Designing an antibody Fv against a cyclin-like domain

The site on this eukaryotic cyclin-like domain-containing protein poses a mixed chemical problem. Its helices and loops expose greasy and aromatic side chains right beside charged ones, so a binder has to cover nonpolar surface without leaving polar groups buried and unpaired. Every structure and binding outcome here is computed, not measured.

Target sequence: MQKESRTVTLQNGKRRIQQLASQMNLNQHCVDTAFNFFKMAVSKQMTRGRKHTHVIAACLYLTCRAEKTPHMLLDFSDVLQVNVYTLGRTYLHLAKELCINLPDVGQ

Starting design: VH: EVQLQQSGPELVQPGASVKISCKTSGYSITGLYIHWVKQSHGKSLEWIGGIKAGTGKTSYKQSFKDKATLTVDKSSSTAYMELNSLTSEDSAVYYCATNGGGYWGQGTLVTVSA VL: DILLTQSPAILSVSPGERVSFSCRASQSVSGKIHWFQQRINGSPRLLIEYAFVPMSGIPSRFSGSGSGTDFTLTINSVESEDIADYYCQQALRSPYTFGSGTKLEIK

Computed backbone of the complex, before any changes:
Amino acid sequence: MQKESRTVTLQNGKRRIQQLASQMNLNQHCVDTAFNFFKMAVSKQMTRGRKHTHVIAACLYLTCRAEKTPHMLLDFSDVLQVNVYTLGRTYLHLAKELCINLPDVGQ
Amino acid sequence: EVQLQQSGPELVQPGASVKISCKTSGYSITGLYIHWVKQSHGKSLEWIGGIKAGTGKTSYKQSFKDKATLTVDKSSSTAYMELNSLTSEDSAVYYCATNGGGYWGQGTLVTVSA
Amino acid sequence: DILLTQSPAILSVSPGERVSFSCRASQSVSGKIHWFQQRINGSPRLLIEYAFVPMSGIPSRFSGSGSGTDFTLTINSVESEDIADYYCQQALRSPYTFGSGTKLEIK
């Protein structure tokens, strides 16, 4: 497996976050927030041994939960055509490693 | 934050129609899929159908195809469900919800009385 | 149509006890089960997306598990605020059927 520099990984990650966010109708604030999560994930080496697509989607989904958008994990699975079980496990691992507590879903 | 505000309770006669509104805020309605759910008193939830607000494309449970009509008015950010030919069996609370049930309206009580 | 069977209809437990809610599908739903809580006079509230992914703000005492046709919602230490009806819903294909529900009572 070819090793990428951290800089290249972050550049590619930002581009792919922007692409996926556009497909999901997410604003620039969500892109910026998700990229911050992605940078943290890379610094904790969470992209090693995982498809970057799953980590990127997990970062965006985490952002959707934090920003209280209507997006569901299944929406990301459908758009990316990826196994939703694997995506869900990636998200839970990400949330745990980043020590993120999310606000309650409002009613 | 996405919020769904439904119209108030309805008391109607058998054979009449009712149109329930579901006003969305906090997110563009064109990015939403709105589900409608029936709950008769003391009973479980029953999926009626859904509408992709951006296109108007609908999907219905077979038993509701001749009972319910789902529409969206994008300019007012409001989804609607019309129930026709009402009977006592249509007395229930009706909910709108976003895809996956992440956000729900407060419910609209429909009572059909003789 | 995919039938969801929830049993038992009523669970009656003491505060602090562990409780499990059962949901069985008439055919495999590929893990696409959501769990909802509905308190008296309230709207349904999504607790668990996709069998095991908790929504933001859901207390950590709630967890979901299962695969194939058998799914479980668990509260590891019941609190009085958990008094509610609990429903499962399959999200595999329309019509998106719900289970019959299980009422949780606190002794």

Residues are numbered sequentially along each chain, not by an antibody scheme. At the start, the heavy chain gathers around target P70, while light-chain CDR-L2 and nearby framework reach target M72, L73, L74 and the helix bearing Y85. This design is the first running best.

What happens with heavy-chain G102->R and light-chain V53->I?

Prediction: The variant ranks far lower and has no reliable pose. Previously, G102 in CDR-H3 only grazes target M72 and V105, and V53 in CDR-L2 rests against target Y91. Both substitutions add bulk, so crowding is plausible, but neither is tested alone.

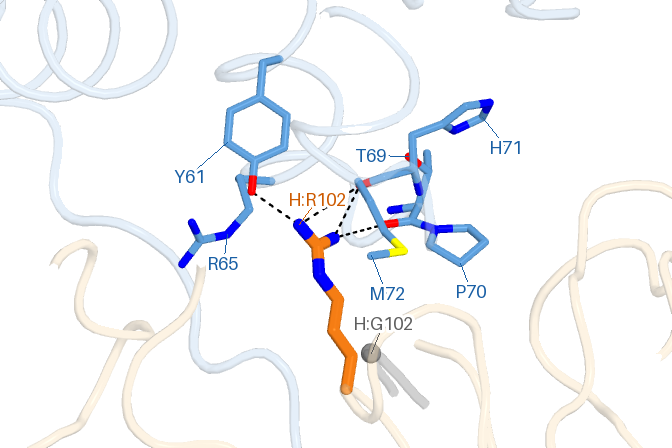
Heavy-chain G102->R near target P70 and M72, with the old side chain gray, the new one orange and target residues blue. Here and below, any dashes link polar atoms that lie close in one sampled model; the text counts only contacts that most of the models share.

How does the design respond to heavy-chain T98->L and N99->M in CDR-H3?

Prediction: It is predicted to bind much worse, with no dependable placement. T98 lies against target P70, and N99 hydrogen-bonds to target D75. Methionine cannot donate that bond, and leucine may be too large for the threonine's space.

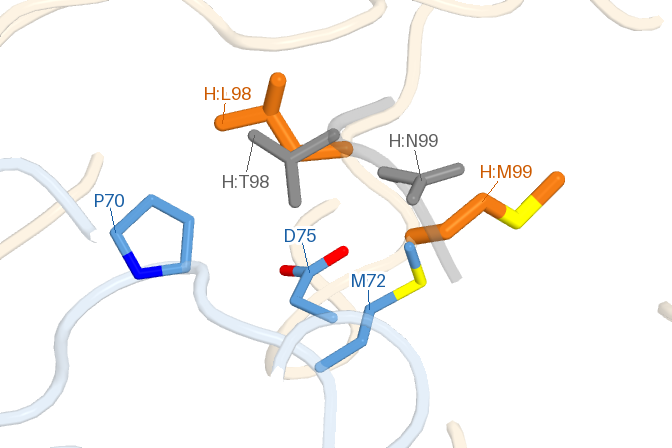
Heavy-chain T98->L and N99->M with target P70, M72 and D75.

What follows from heavy-chain L32->T and Y103->R?

Prediction: This pair ranks far lower, and its pose is uncertain. L32 in CDR-H1 and Y103 in CDR-H3 both cover target P70; the tyrosine also meets target V105 and bonds to the K68 backbone. More polar replacements probably suit the proline ring poorly.

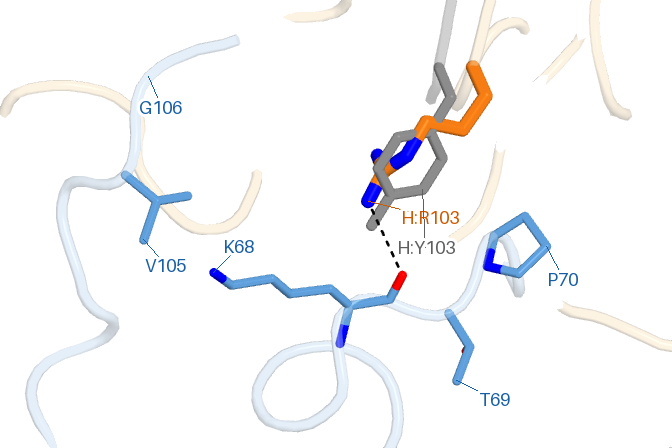
Heavy-chain Y103->R with target K68, P70 and V105.

What do heavy-chain G31->N and light-chain A91->L do?

Prediction: The variant ranks higher and becomes the running best. In CDR-H1, G31 hardly reaches target N25, whereas asparagine lies against it and forms a hydrogen bond. In CDR-L3, leucine turns the alanine's glancing contact with target L74 into nonpolar packing. Each seems to fill a gap with matching chemistry, though their shares are unknown.

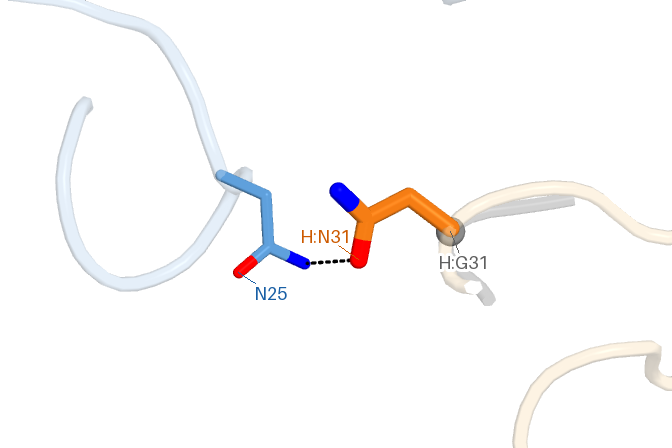
Heavy-chain G31->N beside target N25.

How do light-chain S30->N, K32->G and Y50->P fare?

Prediction: Modelled binding is better, and all three are carried forward. In CDR-L1, N30 brushes target N83 and Y85 where serine has no steady partner, and G32 gives up the lysine's contact with target L74, only skimming V84. In CDR-L2, P50 keeps target V84 but drops the tyrosine's contacts with L74 and Y85.

Nearby, light-chain A51 gains target Y85 and light-chain V53 gains target L73 and G88, while light-chain F52 leaves target G88, R89 and L92. Removing bulk may let the loop settle differently against the helix.

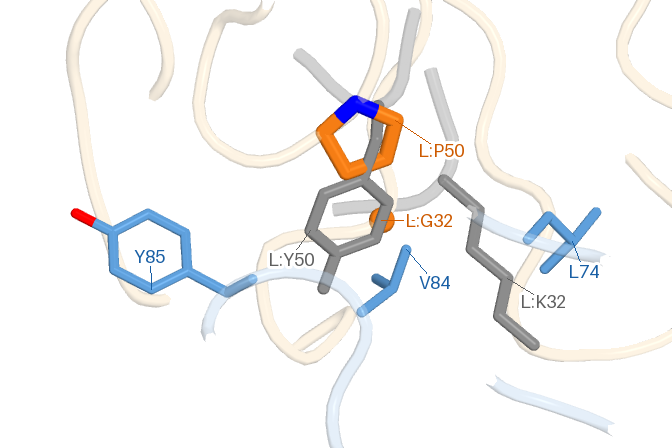
Light-chain Y50->P and K32->G with target L74, V84 and Y85.

What is the effect of light-chain F52->N and S56->N in CDR-L2?

Prediction: The design ranks higher and takes over as the running best. F52 by now only grazes target Y85, and N52 only grazes target L92, so little packing is at stake. S56 already hydrogen-bonds to target R65; N56 keeps that bond and also reaches the arginine's backbone. An amide can both donate and accept, which may account for the gain, though N52 could contribute.

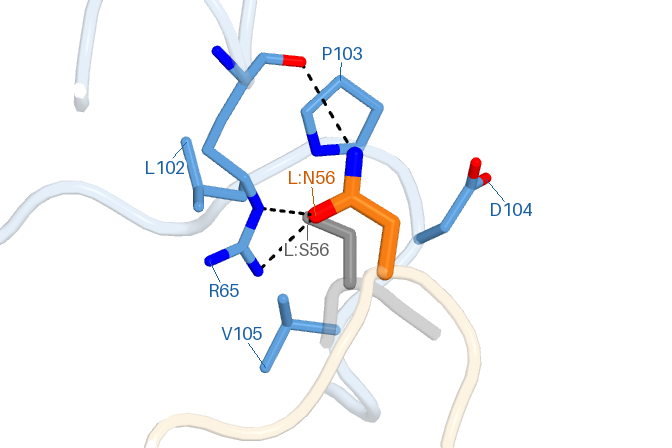
Light-chain S56->N with target R65, L102 and V105.

Where do light-chain N30->R and M55->N leave the design?

Prediction: It ranks lower, so neither is kept. In the running best, N30 hydrogen-bonds to target N83, which arginine merely brushes. M55 in CDR-L2 packs against target M72, while the shorter, polar asparagine just skims target R65. These losses apparently outweigh a new contact between heavy-chain Y27 and target H71.

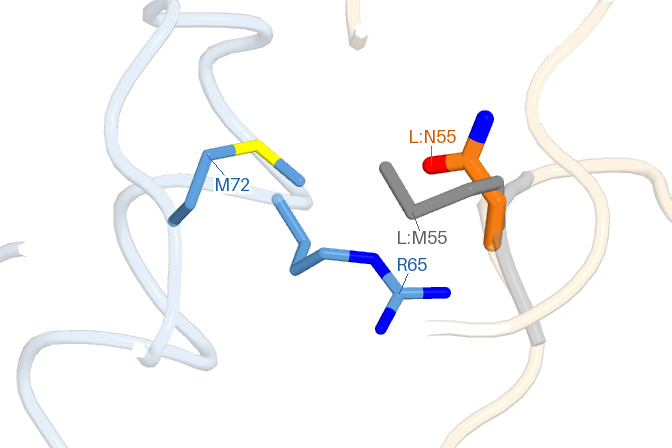
Light-chain M55->N with target R65 and M72.

What comes of heavy-chain Y27->R and Y103->H?

Prediction: Computed binding is much worse. Y27 in CDR-H1 covers target T69 and P70; arginine keeps P70 and hydrogen-bonds to target H71. H103 also stays against P70. However, heavy-chain L32 leaves the proline, light-chain E49 stops packing against target Y61, and light-chain N56 loses the target R65 backbone. The tyrosines may help seat the whole Fv.

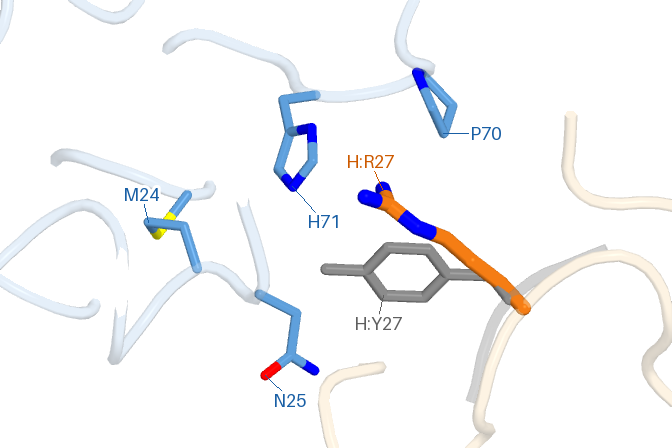
Heavy-chain Y27->R near target P70 and H71, with the old binder laid onto the new pose.

How about heavy-chain Y27->H, L32->D and G102->H?

Prediction: The variant falls far below the running best. H102 packs against target P70 and M72 and bonds to the P70 backbone, much more than glycine does. But positions 27 and 32, both formerly on P70, have no steady partner. Heavy-chain V2, N31 and N99 also lose target P70, N25 and D75, respectively. The histidine may displace its neighbours, and aspartate is a poor match for a nonpolar ring.

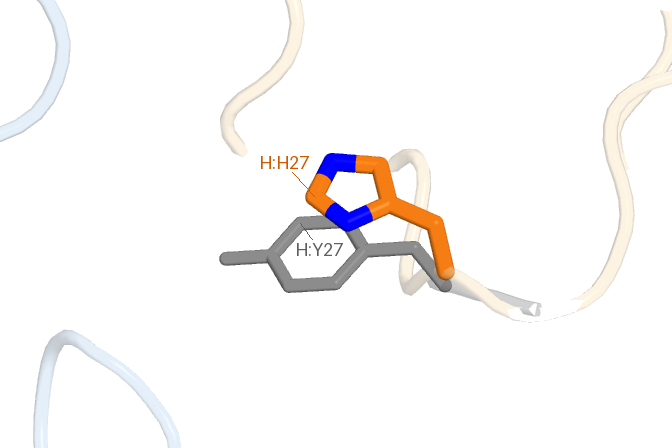
Heavy-chain Y27->H, with the old binder laid onto the new pose and no target residue close enough to draw.

What do heavy-chain Y103->W and light-chain N56->R bring?

Prediction: The pair is predicted to bind worse. Tryptophan covers target P70 as tyrosine does. R56 trades hydrogen bonds with target R65 for fleeting contacts with R65, K68 and P103, although light-chain G57 gains a backbone bond to target P103. Positive charge beside two basic residues is a likely cost.

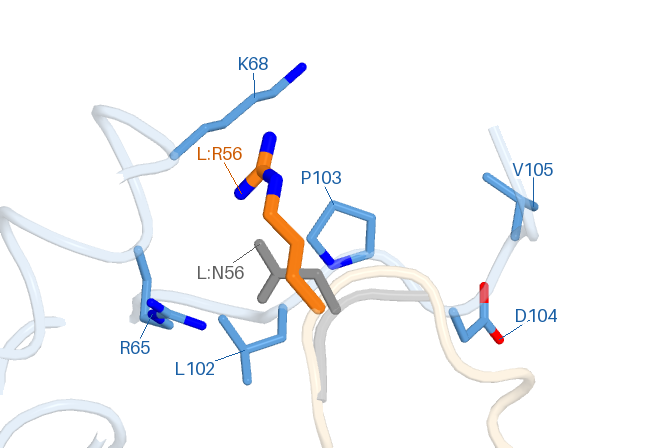
Light-chain N56->R with target R65, K68 and P103.

What if light-chain N30->S, P50->Y and N56->S restore the starting residues?

Prediction: This ranks far lower, without a trustworthy pose. The substitutions remove the amides bonded to target N83 and R65, along with the proline that, in the running best, sits against target V84 and Y85. Residues tolerated at the start need not fit once their neighbours have changed.

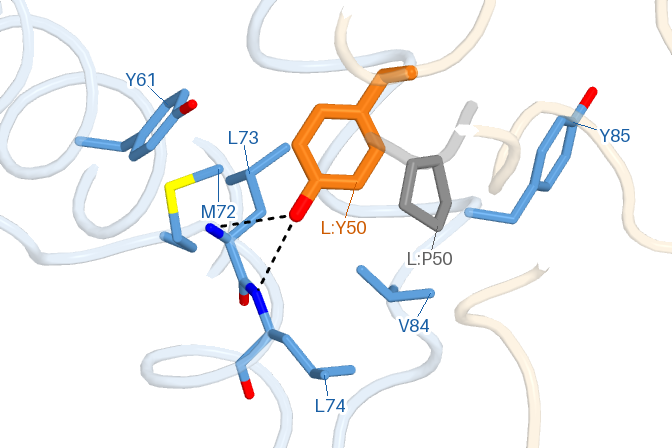
Light-chain P50->Y with target L74, V84 and Y85.

How does heavy-chain N31->R perform with light-chain P50->Y and A51->V?

Prediction: Much worse binding is expected, and no clear pose emerges. N31 lies against target N25, P50 against target V84 and Y85, and A51 against target Y85. All three grow, and the small CDR-L2 pair may have no room to spare.

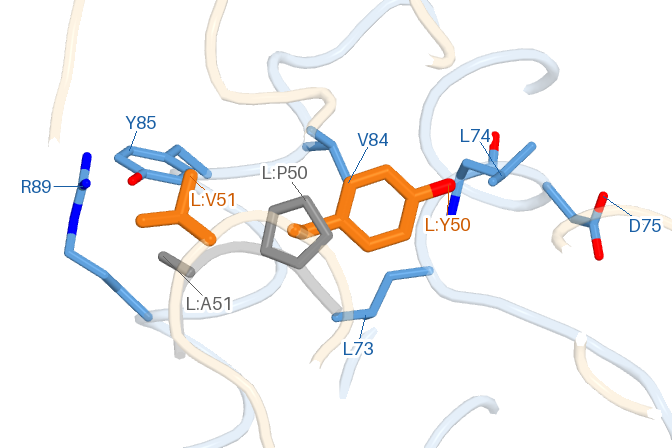
Light-chain P50->Y and A51->V near target V84 and Y85, with the variant laid onto the earlier design's pose.

What results from light-chain N30->S and N56->S alone?

Prediction: The variant ranks lower. The serines only brush target N83, Y85 and R65, and the asparagines' hydrogen bonds disappear. Heavy-chain Y27 gains target H71 and light-chain A51 gains target R89, without making up the difference. The drop is smaller than when P50->Y accompanies this pair, which implicates the tyrosine in that larger loss.

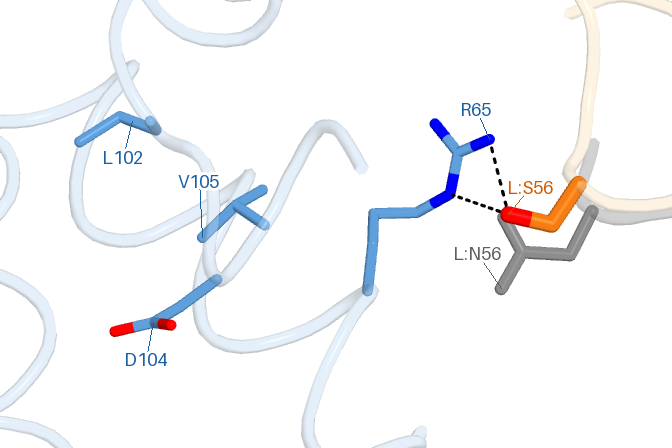
Light-chain N56->S with target R65 and V105.

What happens when heavy-chain N99->S joins light-chain P50->Y?

Prediction: The design ranks far lower and cannot be placed with confidence. Serine may be too short to keep the asparagine's bond to target D75, and tyrosine may disturb the proline's fit against target V84 and Y85. Either could be responsible.

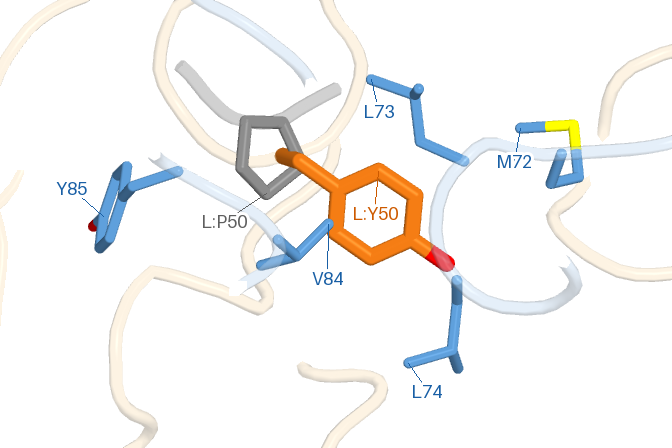
Light-chain P50->Y with target L73, V84 and Y85.

How do light-chain M55->Y and N56->E compare with the running best?

Prediction: They are predicted to bind much worse. Y55 keeps the contact with target M72 and hydrogen-bonds to target R65. Despite its opposite charge, E56 only grazes target R65 and K68, forfeiting the asparagine's bonds. Light-chain A51 gains target G88, but light-chain E49 loses packing against target Y61 and L73, perhaps displaced by the larger ring.

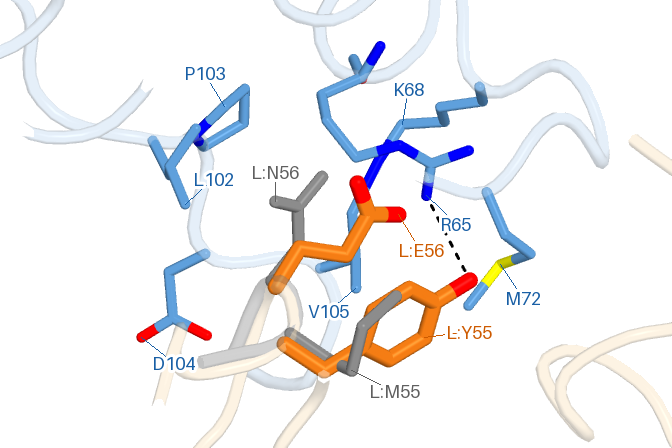
Light-chain M55->Y and N56->E with target R65, K68 and M72.

What is the outcome of heavy-chain N31->R with light-chain N56->S?

Prediction: This variant ranks far lower. R31 still lies against target N25 and adds a bond to its backbone. S56 keeps a hydrogen bond to target R65 but misses its backbone. Such modest contact changes do not explain so large a drop.

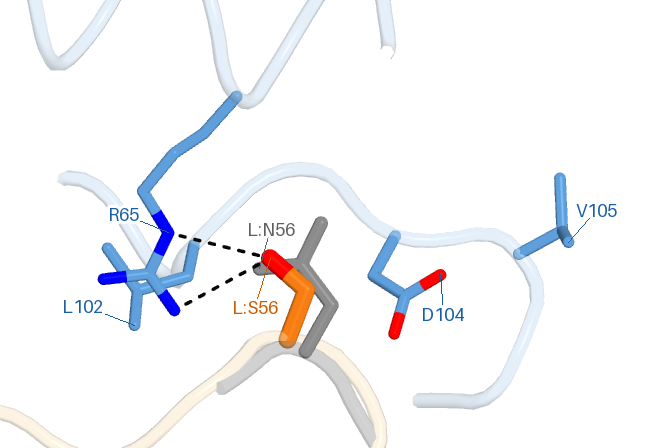
Light-chain N56->S with target R65, L102 and D104.

Where do light-chain G32->L, P54->Q and N56->L rank?

Prediction: They rank lower. L32 packs against target L74 and V84, where glycine only skims V84, and Q54 preserves the proline's backbone bond to target R65. Heavy-chain E1 gains a salt bridge to target K68. Leucine at 56, however, cannot make the amide's bonds and hardly meets R65, a plausible reason for the decline.

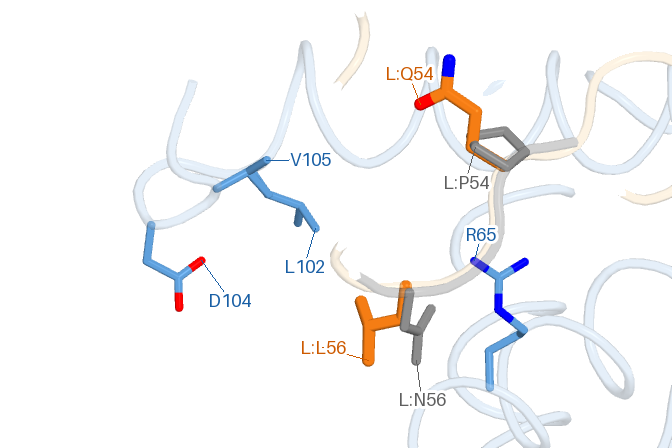
Light-chain P54->Q and N56->L with target R65 and L102.

The best design overall is the variant that introduces light-chain F52->N and S56->N. It also carries heavy-chain G31->N and light-chain S30->N, K32->G, Y50->P and A91->L. It ranks far higher than the start, and its interface is predicted with confidence.

Final design: VH: EVQLQQSGPELVQPGASVKISCKTSGYSITNLYIHWVKQSHGKSLEWIGGIKAGTGKTSYKQSFKDKATLTVDKSSSTAYMELNSLTSEDSAVYYCATNGGGYWGQGTLVTVSA VL: DILLTQSPAILSVSPGERVSFSCRASQSVNGGIHWFQQRINGSPRLLIEPANVPMNGIPSRFSGSGSGTDFTLTINSVESEDIADYYCQQLLRSPYTFGSGTKLEIK

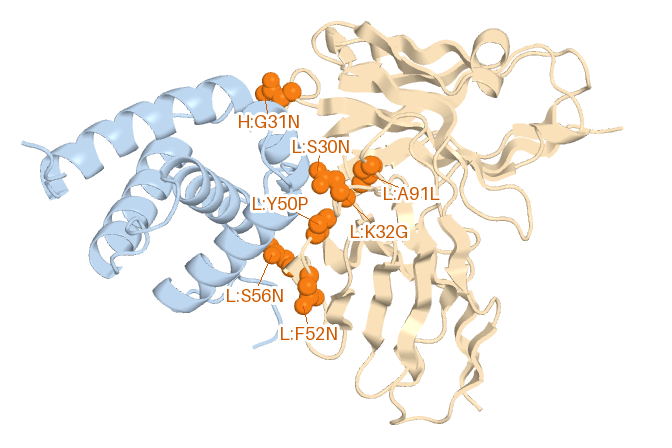
The whole final complex, with the target pale blue, the binder pale orange and side chains that differ from the start as orange spheres.

Although no substitution is tested singly, the predictions favor a consistent pattern. Target P70 is best covered by aromatic and aliphatic side chains, here heavy-chain V2, Y27, L32 and Y103. The target helix from V84 to L92 suits compact light-chain P50, A51 and V53. Light-chain M55 and L91 give target M72 and L74 nonpolar partners, while light-chain E49, never varied, hydrogen-bonds to target Y61 and the L73 backbone.

At the polar positions, the predictions favor neutral amides: heavy-chain N31 and N99 for target N25 and D75, and light-chain N30 and N56 for target N83 and R65. They count against shortening or charging those amides, putting charge around target P70, enlarging heavy-chain G102, and returning tyrosine to light-chain position 50 once its neighbours have changed.